# Substitutions in a nanobody designed against a TIGR04076 family protein

The target is a TIGR04076 family protein from Desulfurococcales.

Target sequence: MVIVKITVENVRGKCALGYSKGDSFLVKDYYFVENHDKPLCIHALASMLTILTLMLKGYSAKKLGIGPQDHVAYIQCPDPGKPYTEGGTVIFKLERTG

Starting nanobody, numbered sequentially like the target: EVQLQESGGGLVQAGGSLRLSCAASGSISSFLIEGWYRQAPGKQREVVAVIWSDGVIYYVDSVKGRFTISRDNAKNTVYLQMNSLKPEDTAVYYCNVAFSDPDRDEEWGKGTLVTVSS

Computed backbone of the complex, before any changes:
């Protein structure tokens, strides 16, 4: 069994949920475990679900072309930010244990 | 390359304490993730405790409040302090490290047996 840590790596523009670099969430098996003071954006979750599931199953992020290492992936939230929306873009880092 | 050496396992009575150490030797680079895993006979290996480079820590529910993971960067050593041990903690304990360097693989230790008698 593995743990995936989802960390806010960067925020461009203004995030409606007020994410800042370092905010993190932990996923074990198929559920989020403790360590998040902020709610997880459901649109961000939707954008990462496929990648998150593959990482939890042990697939290589590097071989999938979504990160620099087997256990590290990057994904953005679905908001492209200005000029296309009034919001901002959050980049998440996904790190797998084990 | 990097080699991991676990130590500190052994036989202890329930309620006792042990401290596991995992020392890294060889060509050392920055560690991204360090962790302790365990495998009881006939069972799948499970995560026990993990520490990320930014200091975030995870413990499996069954060990929260009893086990503490810590790191000594100067010695390239990760520790698992195990207090209030229970017979169900009996397993082979493995350390694992993942590196920040994209050209390096993760490494596993060979394991150290912990036996907790009732």
């Amino acid at each position: 069994m593995v743990i995936v840590k989802i960390t806010v790596e960067n925020v461009r523009g203004k995030c409606a949920l007020g994410y800042s670099k370092g905010d993190s969430f932990l996923v074990k098996d198929y559920y989020f475990v403790e360590n998040h003071d902020k709610p997880l954006c459901i649109h961000a979750l939707a954008s990462m679900l496929t990648i998150l599931t593959l990482m939890l199953k042990g697939y290589s992020a590097k071989k999938l072309g979504i990160g620099p290492q087997d256990h590290v992936a990057y994904i953005q939230c679905p908001d492209p930010g200005k000029p296309y929306t009034e919001g901002g873009t959050v980049i998440f880092k996904l790190e797998r244990t084990g | 390359e990097v080699q991991l050496q676990e130590s500190g396992g052994g036989l202890v009575q329930a309620g006792g304490s042990l401290r596991l150490s995992c020392a890294a030797s060889g060509s050392i680079s920055s560690f991204l993730i360090e962790g302790w895993y365990r495998q009881a006979p006939g069972k799948q290996r499970e995560v026990v405790a993990v520490i990320w480079s930014d200091g975030v820590i995870y413990y499996v529910d069954s060990v929260k409040g009893r086990f503490t993971i810590s790191r000594d960067n100067a010695k390239n050593t990760v520790y698992l302090q195990m207090n209030s041990l229970k017979p169900e903690d009996t397993a082979v304990y493995y350390c694992n490290v993942a590196f920040s360097d994209p050209d390096r693989d993760e490494e596993w230790g060979k394991g150290t047996l912990v036996t907790v008698s009732s």

All structures and effects on binding described here are computed, not measured, and reflect a model's assessment of the interface.

1. The first mutant combines I57V in CDR2 with D101Q in CDR3. In the starting design, which serves as the template, I57 only grazes target L26 and D101 only grazes target Q69. The pair is predicted to be neutral, and the template is retained. V57 and Q101 remain just as peripheral, which probably explains the lack of effect.

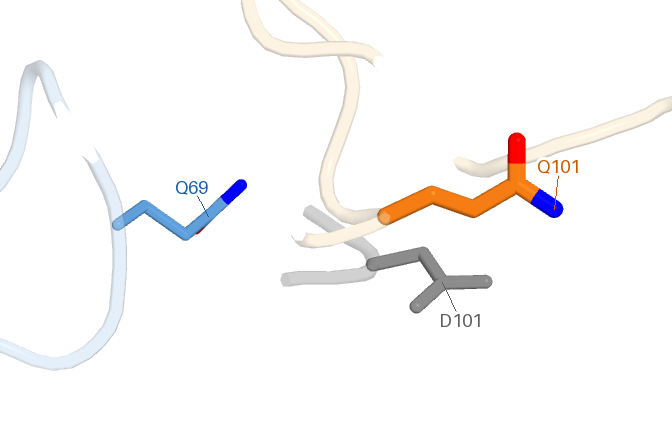
D101Q beside target Q69, with the old side chain in gray, the new one in orange and the target in blue. Throughout, dashed lines are the polar contacts of just the one model drawn; the discussion ignores those that don't recur across predictions.

2. L32D alters a CDR1 leucine that brushes target Q69, H71, V72, K93 and E95, while A98K alters a CDR3 alanine resting on target H71. Computed binding goes up, and this mutant becomes the template. D32 packs against and hydrogen-bonds to H71, despite lying near the like charge of E95, and K98 reaches both H71 and target T97. A polar group may suit this polar surface better than leucine, and lysine spans a wider patch than alanine, but their contributions cannot be separated.

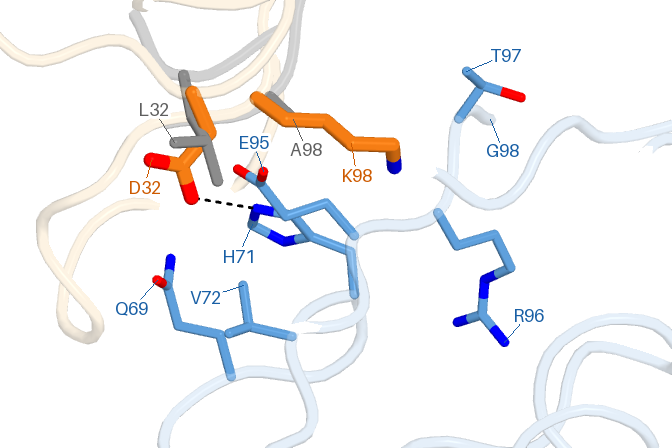
L32D and A98K near target H71, E95 and T97.

3. W52F shrinks the CDR2 tryptophan that covers target I3, K5, L26, E95 and T97, and K98A removes the lysine lying on target H71 and T97. The mutant ranks lower and is set aside. F52 no longer reaches E95, A98 touches only H71, and binder D32 loses its hold on H71. New hydrogen bonds from binder Y37 to T97 and binder S53 to E95 apparently do not compensate.

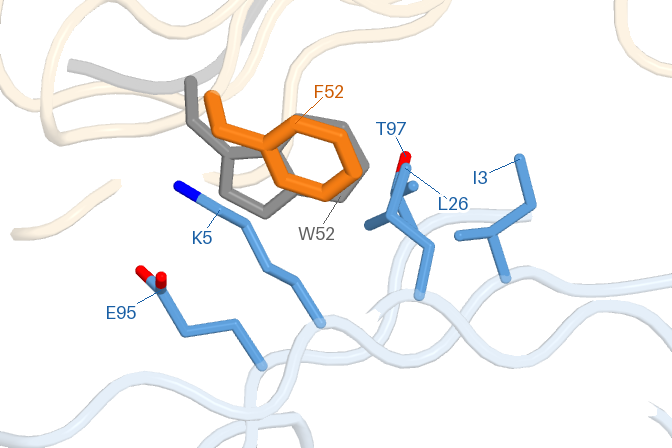
W52F against target I3, K5, L26, E95 and T97.

4. I33S replaces a CDR1 isoleucine packed against target E95 and T97, and S100V replaces a CDR3 serine at the fringe of target Q69. Together they are predicted to diminish binding sharply, and the template stands. No reliable pose emerges. Serine is probably too small and polar to supply the packing of isoleucine, although V100 may also contribute.

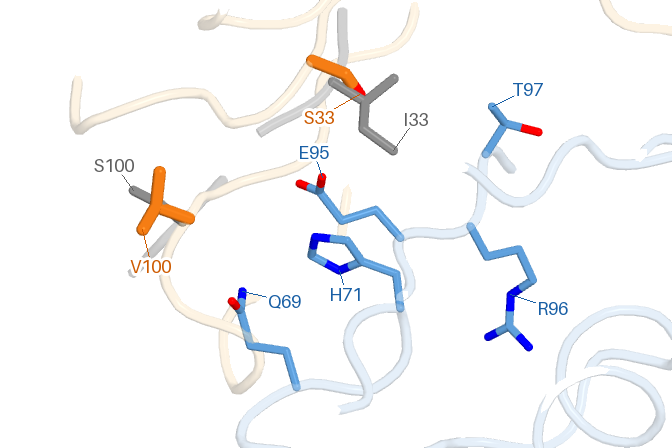
I33S and S100V overlaid on the template's pose, near target Q69, E95 and T97.

5. V56I enlarges a CDR2 residue that lies against target K5, and D103E lengthens a CDR3 residue with no persistent target contact. The combination is predicted to stabilize the complex and is adopted as the template. I56 still packs on K5, perhaps covering the lysine's hydrocarbon stem more fully, while E103 remains unengaged. CDR3 also rearranges: R104 forms a backbone hydrogen bond with target Q69 and D105 meets the like-charged target D70, while K98 leaves T97 and P102 leaves Q69. Either substitution could be responsible.

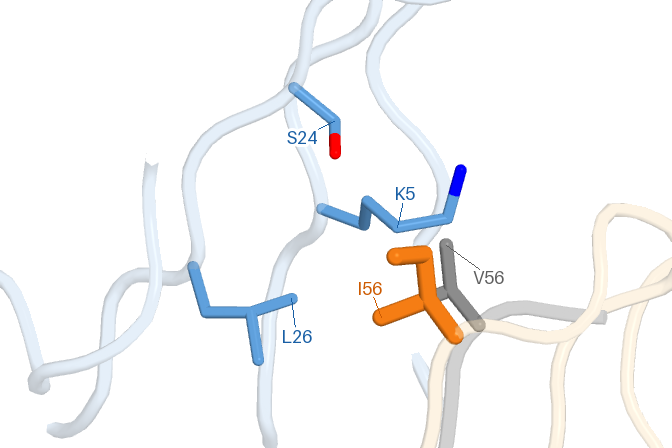
V56I beside target K5, S24 and L26.

6. This mutant carries S30N, W52F and R104L. In the template, S30 in CDR1 has no lasting contact, W52 covers the patch around target I3, K5 and L26, and R104 makes its backbone hydrogen bond with target Q69. Computed binding goes down, so none is kept. F52 packs only on K5, L104 merely skims Q69, N30 stays clear of the target, and binder V47 loses I3. Reduced nonpolar coverage may outweigh a new salt bridge between binder D61 and target K28.

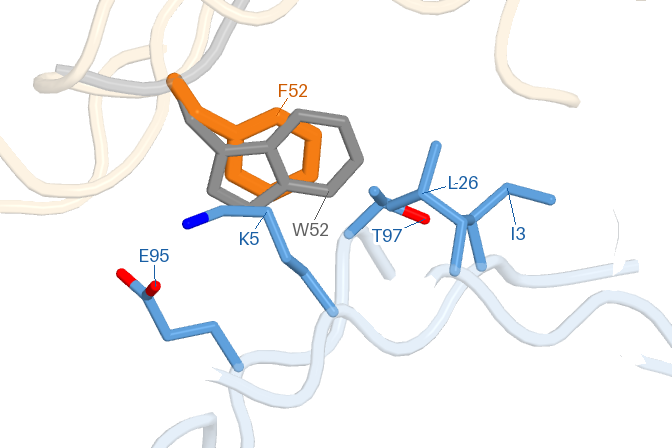
W52F with target I3, K5, L26, E95 and T97.

7. D32S replaces the aspartate hydrogen-bonded to target H71, and W52K puts a lysine where the ring lies over target I3, K5 and L26. The pair is predicted to be strongly deleterious and is discarded. The binder has no well-defined position. K52 would remove a broad packing surface and bring positive charge close to K5, while S32 may be too short to reach H71.

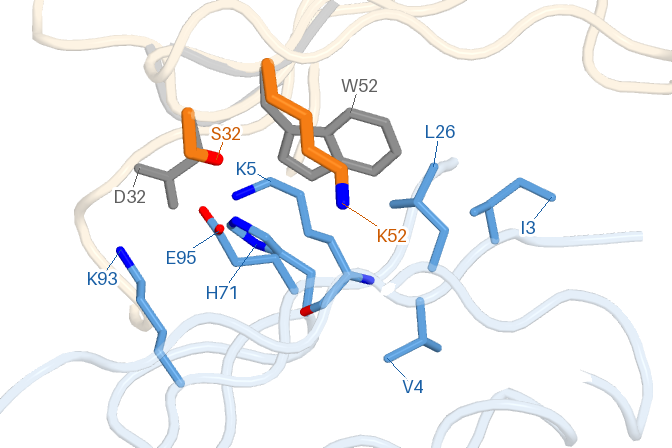
W52K and D32S overlaid on the template's pose, near target K5, L26 and H71.

8. D32T, I33K and K98W alter neighboring contacts: D32 and K98 both meet target H71, and I33 packs on target E95 and T97. The mutant ranks far lower, leaving the template unchanged. Without a dependable pose, the cause is uncertain. Loss of the carboxylate, a charge in place of isoleucine and crowding by tryptophan are all plausible.

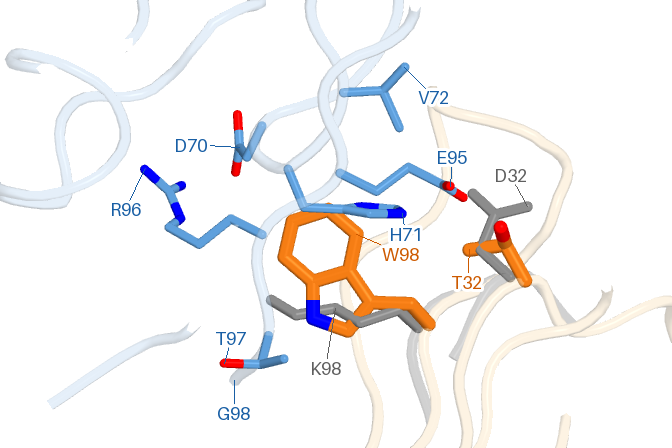
K98W and D32T overlaid on the template's pose, near target H71, E95 and T97.

9. I56H changes the residue packed on target K5, and K98L the residue packed on target H71. These substitutions are predicted to destabilize the complex severely and are not retained. No convincing arrangement is found. Histidine may cover the stem of K5 less well than an aliphatic side chain, and branched leucine may fit poorly where both alanine and the slender lysine are accommodated.

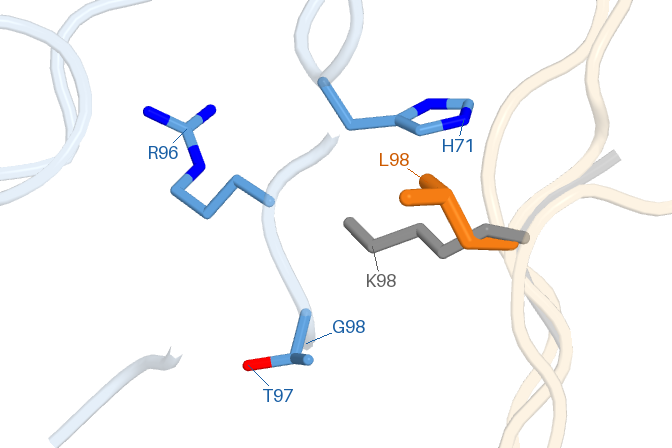
K98L overlaid on the template's pose, beside target H71, R96, T97 and G98.

10. I56D places an acid at the position touching target K5, and R104M replaces the arginine whose backbone bonds with target Q69. The mutant is predicted to diminish binding, and the template stays. D56 does form a salt bridge with K5, and binder K98 gains contacts with target T97 and G98. However, M104 only brushes Q69, binder V47 loses target I3, and binder Y58 loses target L26. Since binder D54 already pairs with K5, another acid may add too little to offset the lost packing.

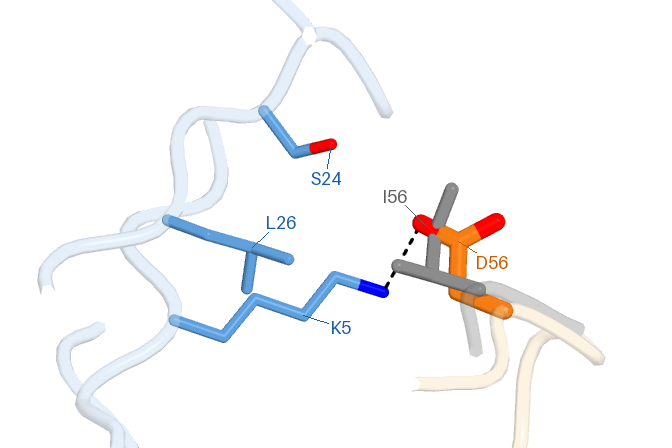
I56D beside target K5, S24 and L26.

11. I33Q replaces the isoleucine on target E95 and T97, and S100T slightly enlarges the serine near target Q69. Computed binding falls steeply, and neither is carried forward. Q33 hydrogen-bonds to the backbone of target R96 but gives up the original packing, while T100 stays marginal. Binder W52 also loses target I3 and E95. As with serine and lysine, a polar residue at position 33 seems a poor replacement, though none is tested alone.

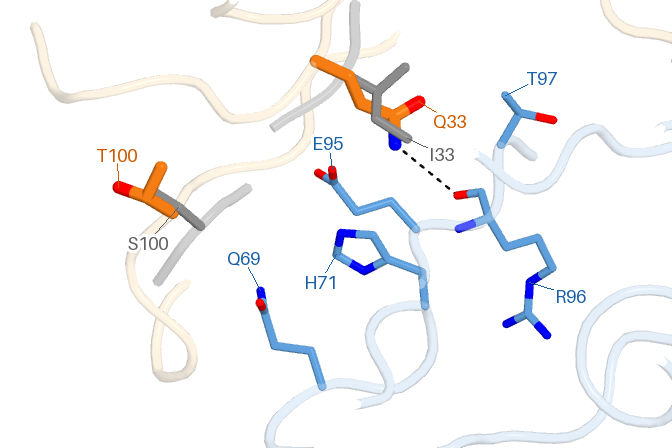
I33Q and S100T near target Q69, E95, R96 and T97.

12. W52E and I56Y both alter residues lying on target K5, with W52 also covering target I3, L26, E95 and T97. The mutant ranks much lower than the template, which is kept. The model cannot place it with confidence. Glutamate could in principle pair with K5, but it would leave I3 and L26 poorly covered and approach the acidic E95. Tyrosine may also be too bulky at position 56.

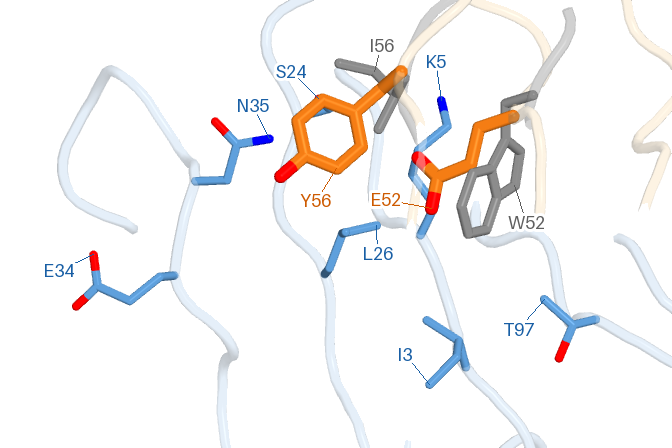
W52E and I56Y overlaid on the template's pose, near target I3, K5 and L26.

13. D54P removes the CDR2 salt bridge to target K5. It is accompanied by F99K and S100A in CDR3, where F99 makes a backbone hydrogen bond with target Q69 and S100 lies at that residue's edge. The set is predicted to be highly deleterious and is dropped. No settled pose results. Proline cannot pair with K5 and may distort the loop, while K99 could alter how CDR3 presents its backbone.

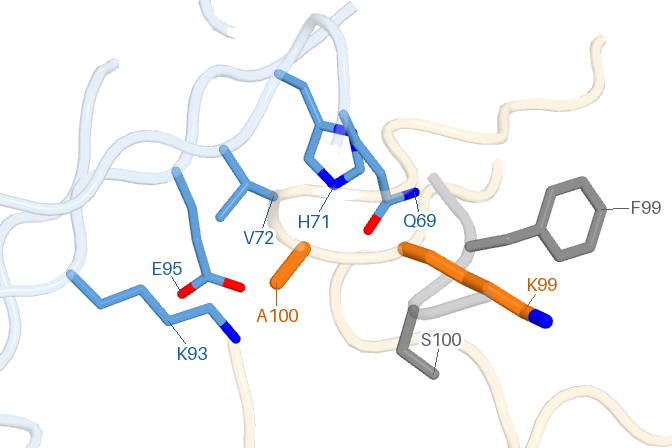
F99K and S100A overlaid on the template's pose, near target Q69, H71 and K93.

14. S100L and D101F introduce large nonpolar side chains beside target Q69, which S100 grazes and D101 engages through a backbone hydrogen bond. Computed binding drops markedly, so the template is unchanged. The mutant lacks a credible pose. Since the mutant containing Q101 is neutral, charge at position 101 seems dispensable, and hydrophobic bulk in this polar region is the likelier problem.

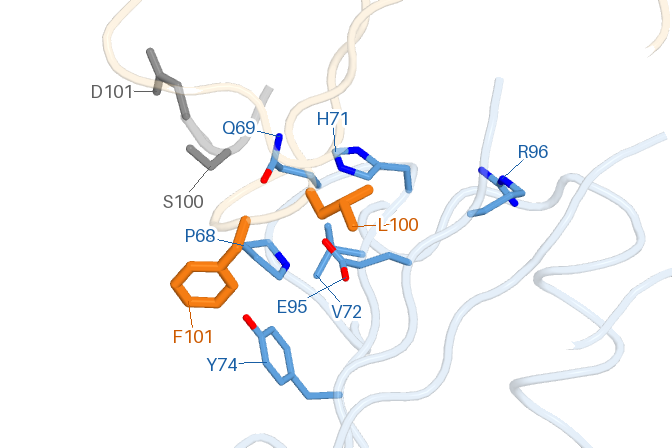
D101F and S100L overlaid on the template's pose, near target P68, Q69 and H71.

15. W52F, I56V and K98A each trim a side chain, the first over the target I3, K5 and L26 patch, the second on target K5 and the third on target H71. Together they are predicted to diminish binding greatly and are rejected. V56 and A98 keep their partners, but F52 loses target E95, and binder D32 loses its hydrogen bond to H71. That bond also disappears in mutant 3, which shares F52 and A98, suggesting that K98 may help hold D32 in place.

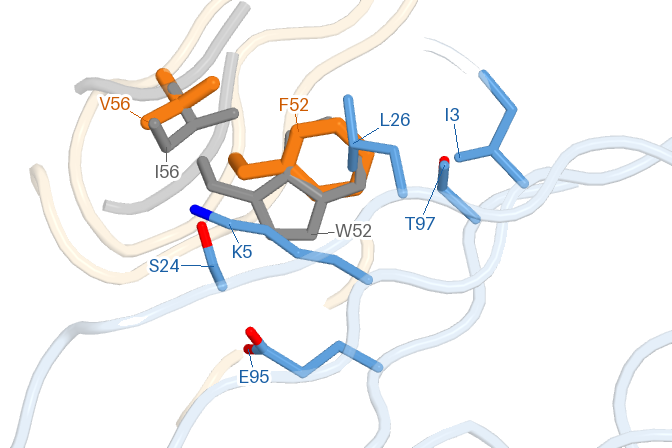
W52F and I56V against target I3, K5, S24 and L26.

16. W52V and Y58R replace both CDR2 aromatic residues that cover target I3 and L26; Y58 also hydrogen-bonds to target K28. The mutant ranks far below the template and is not pursued. No trustworthy pose is obtained. Valine is probably too small to cover the patch, and arginine would bring a like charge toward K28.

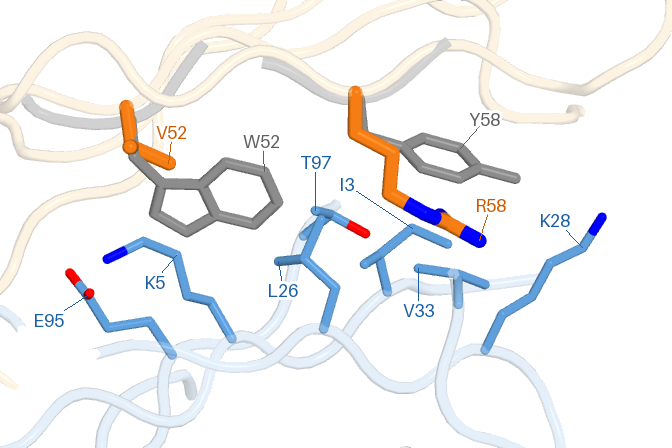
Y58R and W52V overlaid on the template's pose, near target I3, L26 and K28.

17. D54E lengthens the acid paired with target K5, while Y58R again replaces the tyrosine on target I3, L26 and K28. The pair is predicted to destabilize the complex substantially, and the template remains. The binder's position is again unresolved. Because W52 is intact and E54 preserves the charge, suspicion falls on R58, although the longer acid could also misalign the salt bridge.

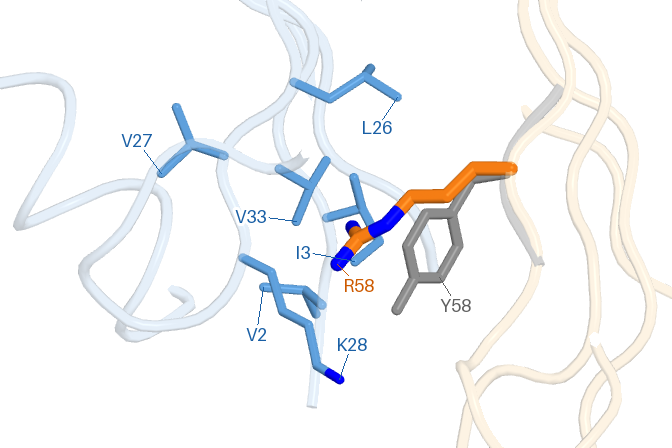
Y58R overlaid on the template's pose, near target I3, L26, K28 and V33.

18. E34L replaces a CDR1 glutamate with no steady target contact. It is combined with W52F, on the target I3, K5 and L26 patch, and R104L, at the backbone contact with target Q69. The mutant is predicted to boost binding and becomes the template. F52 packs on K5 and L26, and neither new leucine engages the target steadily. Binder K98, however, gains packing on target T97 and G98 and a hydrogen bond to the G98 backbone. Mutant 6 differs only in carrying S30N instead of E34L, so L34 may help indirectly, N30 may hinder, or both. Direct contacts at those positions do not explain the difference.

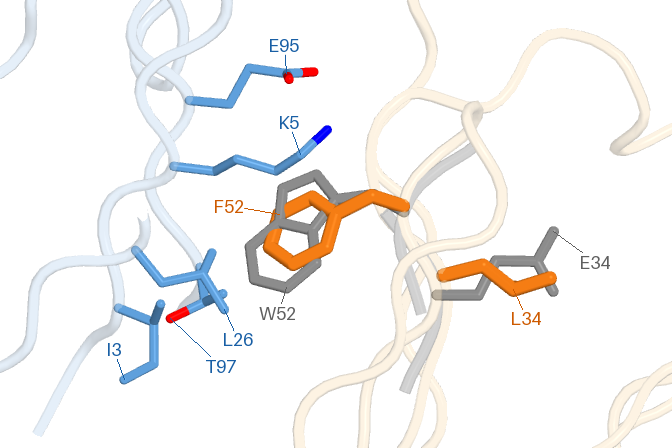
W52F and E34L with target I3, K5, L26, E95 and T97.

Mutant 18 is the best design overall, carrying L32D, E34L, W52F, V56I, A98K, D103E and R104L. It ranks far higher than the starting nanobody, although its predicted interface is only moderately confident.

Final sequence: EVQLQESGGGLVQAGGSLRLSCAASGSISSFDILGWYRQAPGKQREVVAVIFSDGIIYYVDSVKGRFTISRDNAKNTVYLQMNSLKPEDTAVYYCNVKFSDPELDEEWGKGTLVTVSS

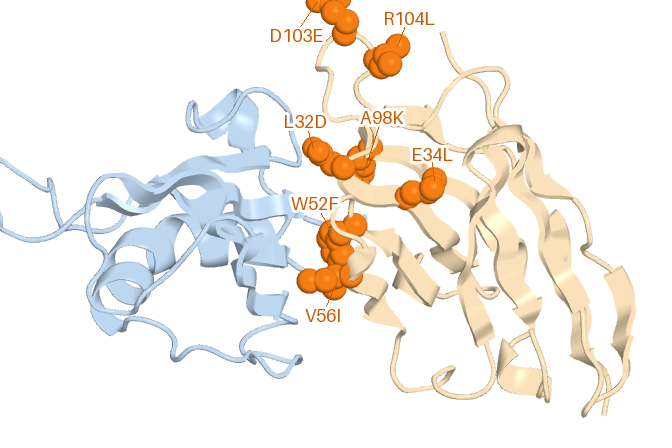
The final complex, with the target in pale blue, the binder in pale orange and the substituted side chains as orange spheres.

The predictions favor a binder that covers the target's I3, K5 and L26 patch with aromatic residues, tryptophan or phenylalanine at position 52 and tyrosine at 58. Target K5 is best met by aspartate at 54 and a branched aliphatic residue at 56. On the adjoining surface, the favored arrangement has isoleucine at 33 against target E95 and T97, aspartate at 32 bonded to target H71 (and, in the final design, K93), and lysine at 98 spanning target H71, T97 and G98. Framework Y37 and V50 add packing on target T97, and the CDR3 backbone at F99 bonds with target Q69.

Because the substitutions are tested in combination, the cautions are inferences. The predictions disfavor polar residues at 33, small or charged residues at 52, arginine at 58, leucine or tryptophan at 98, and nonpolar bulk at 100 and 101. They also argue against trading established packing for an extra salt bridge or hydrogen bond.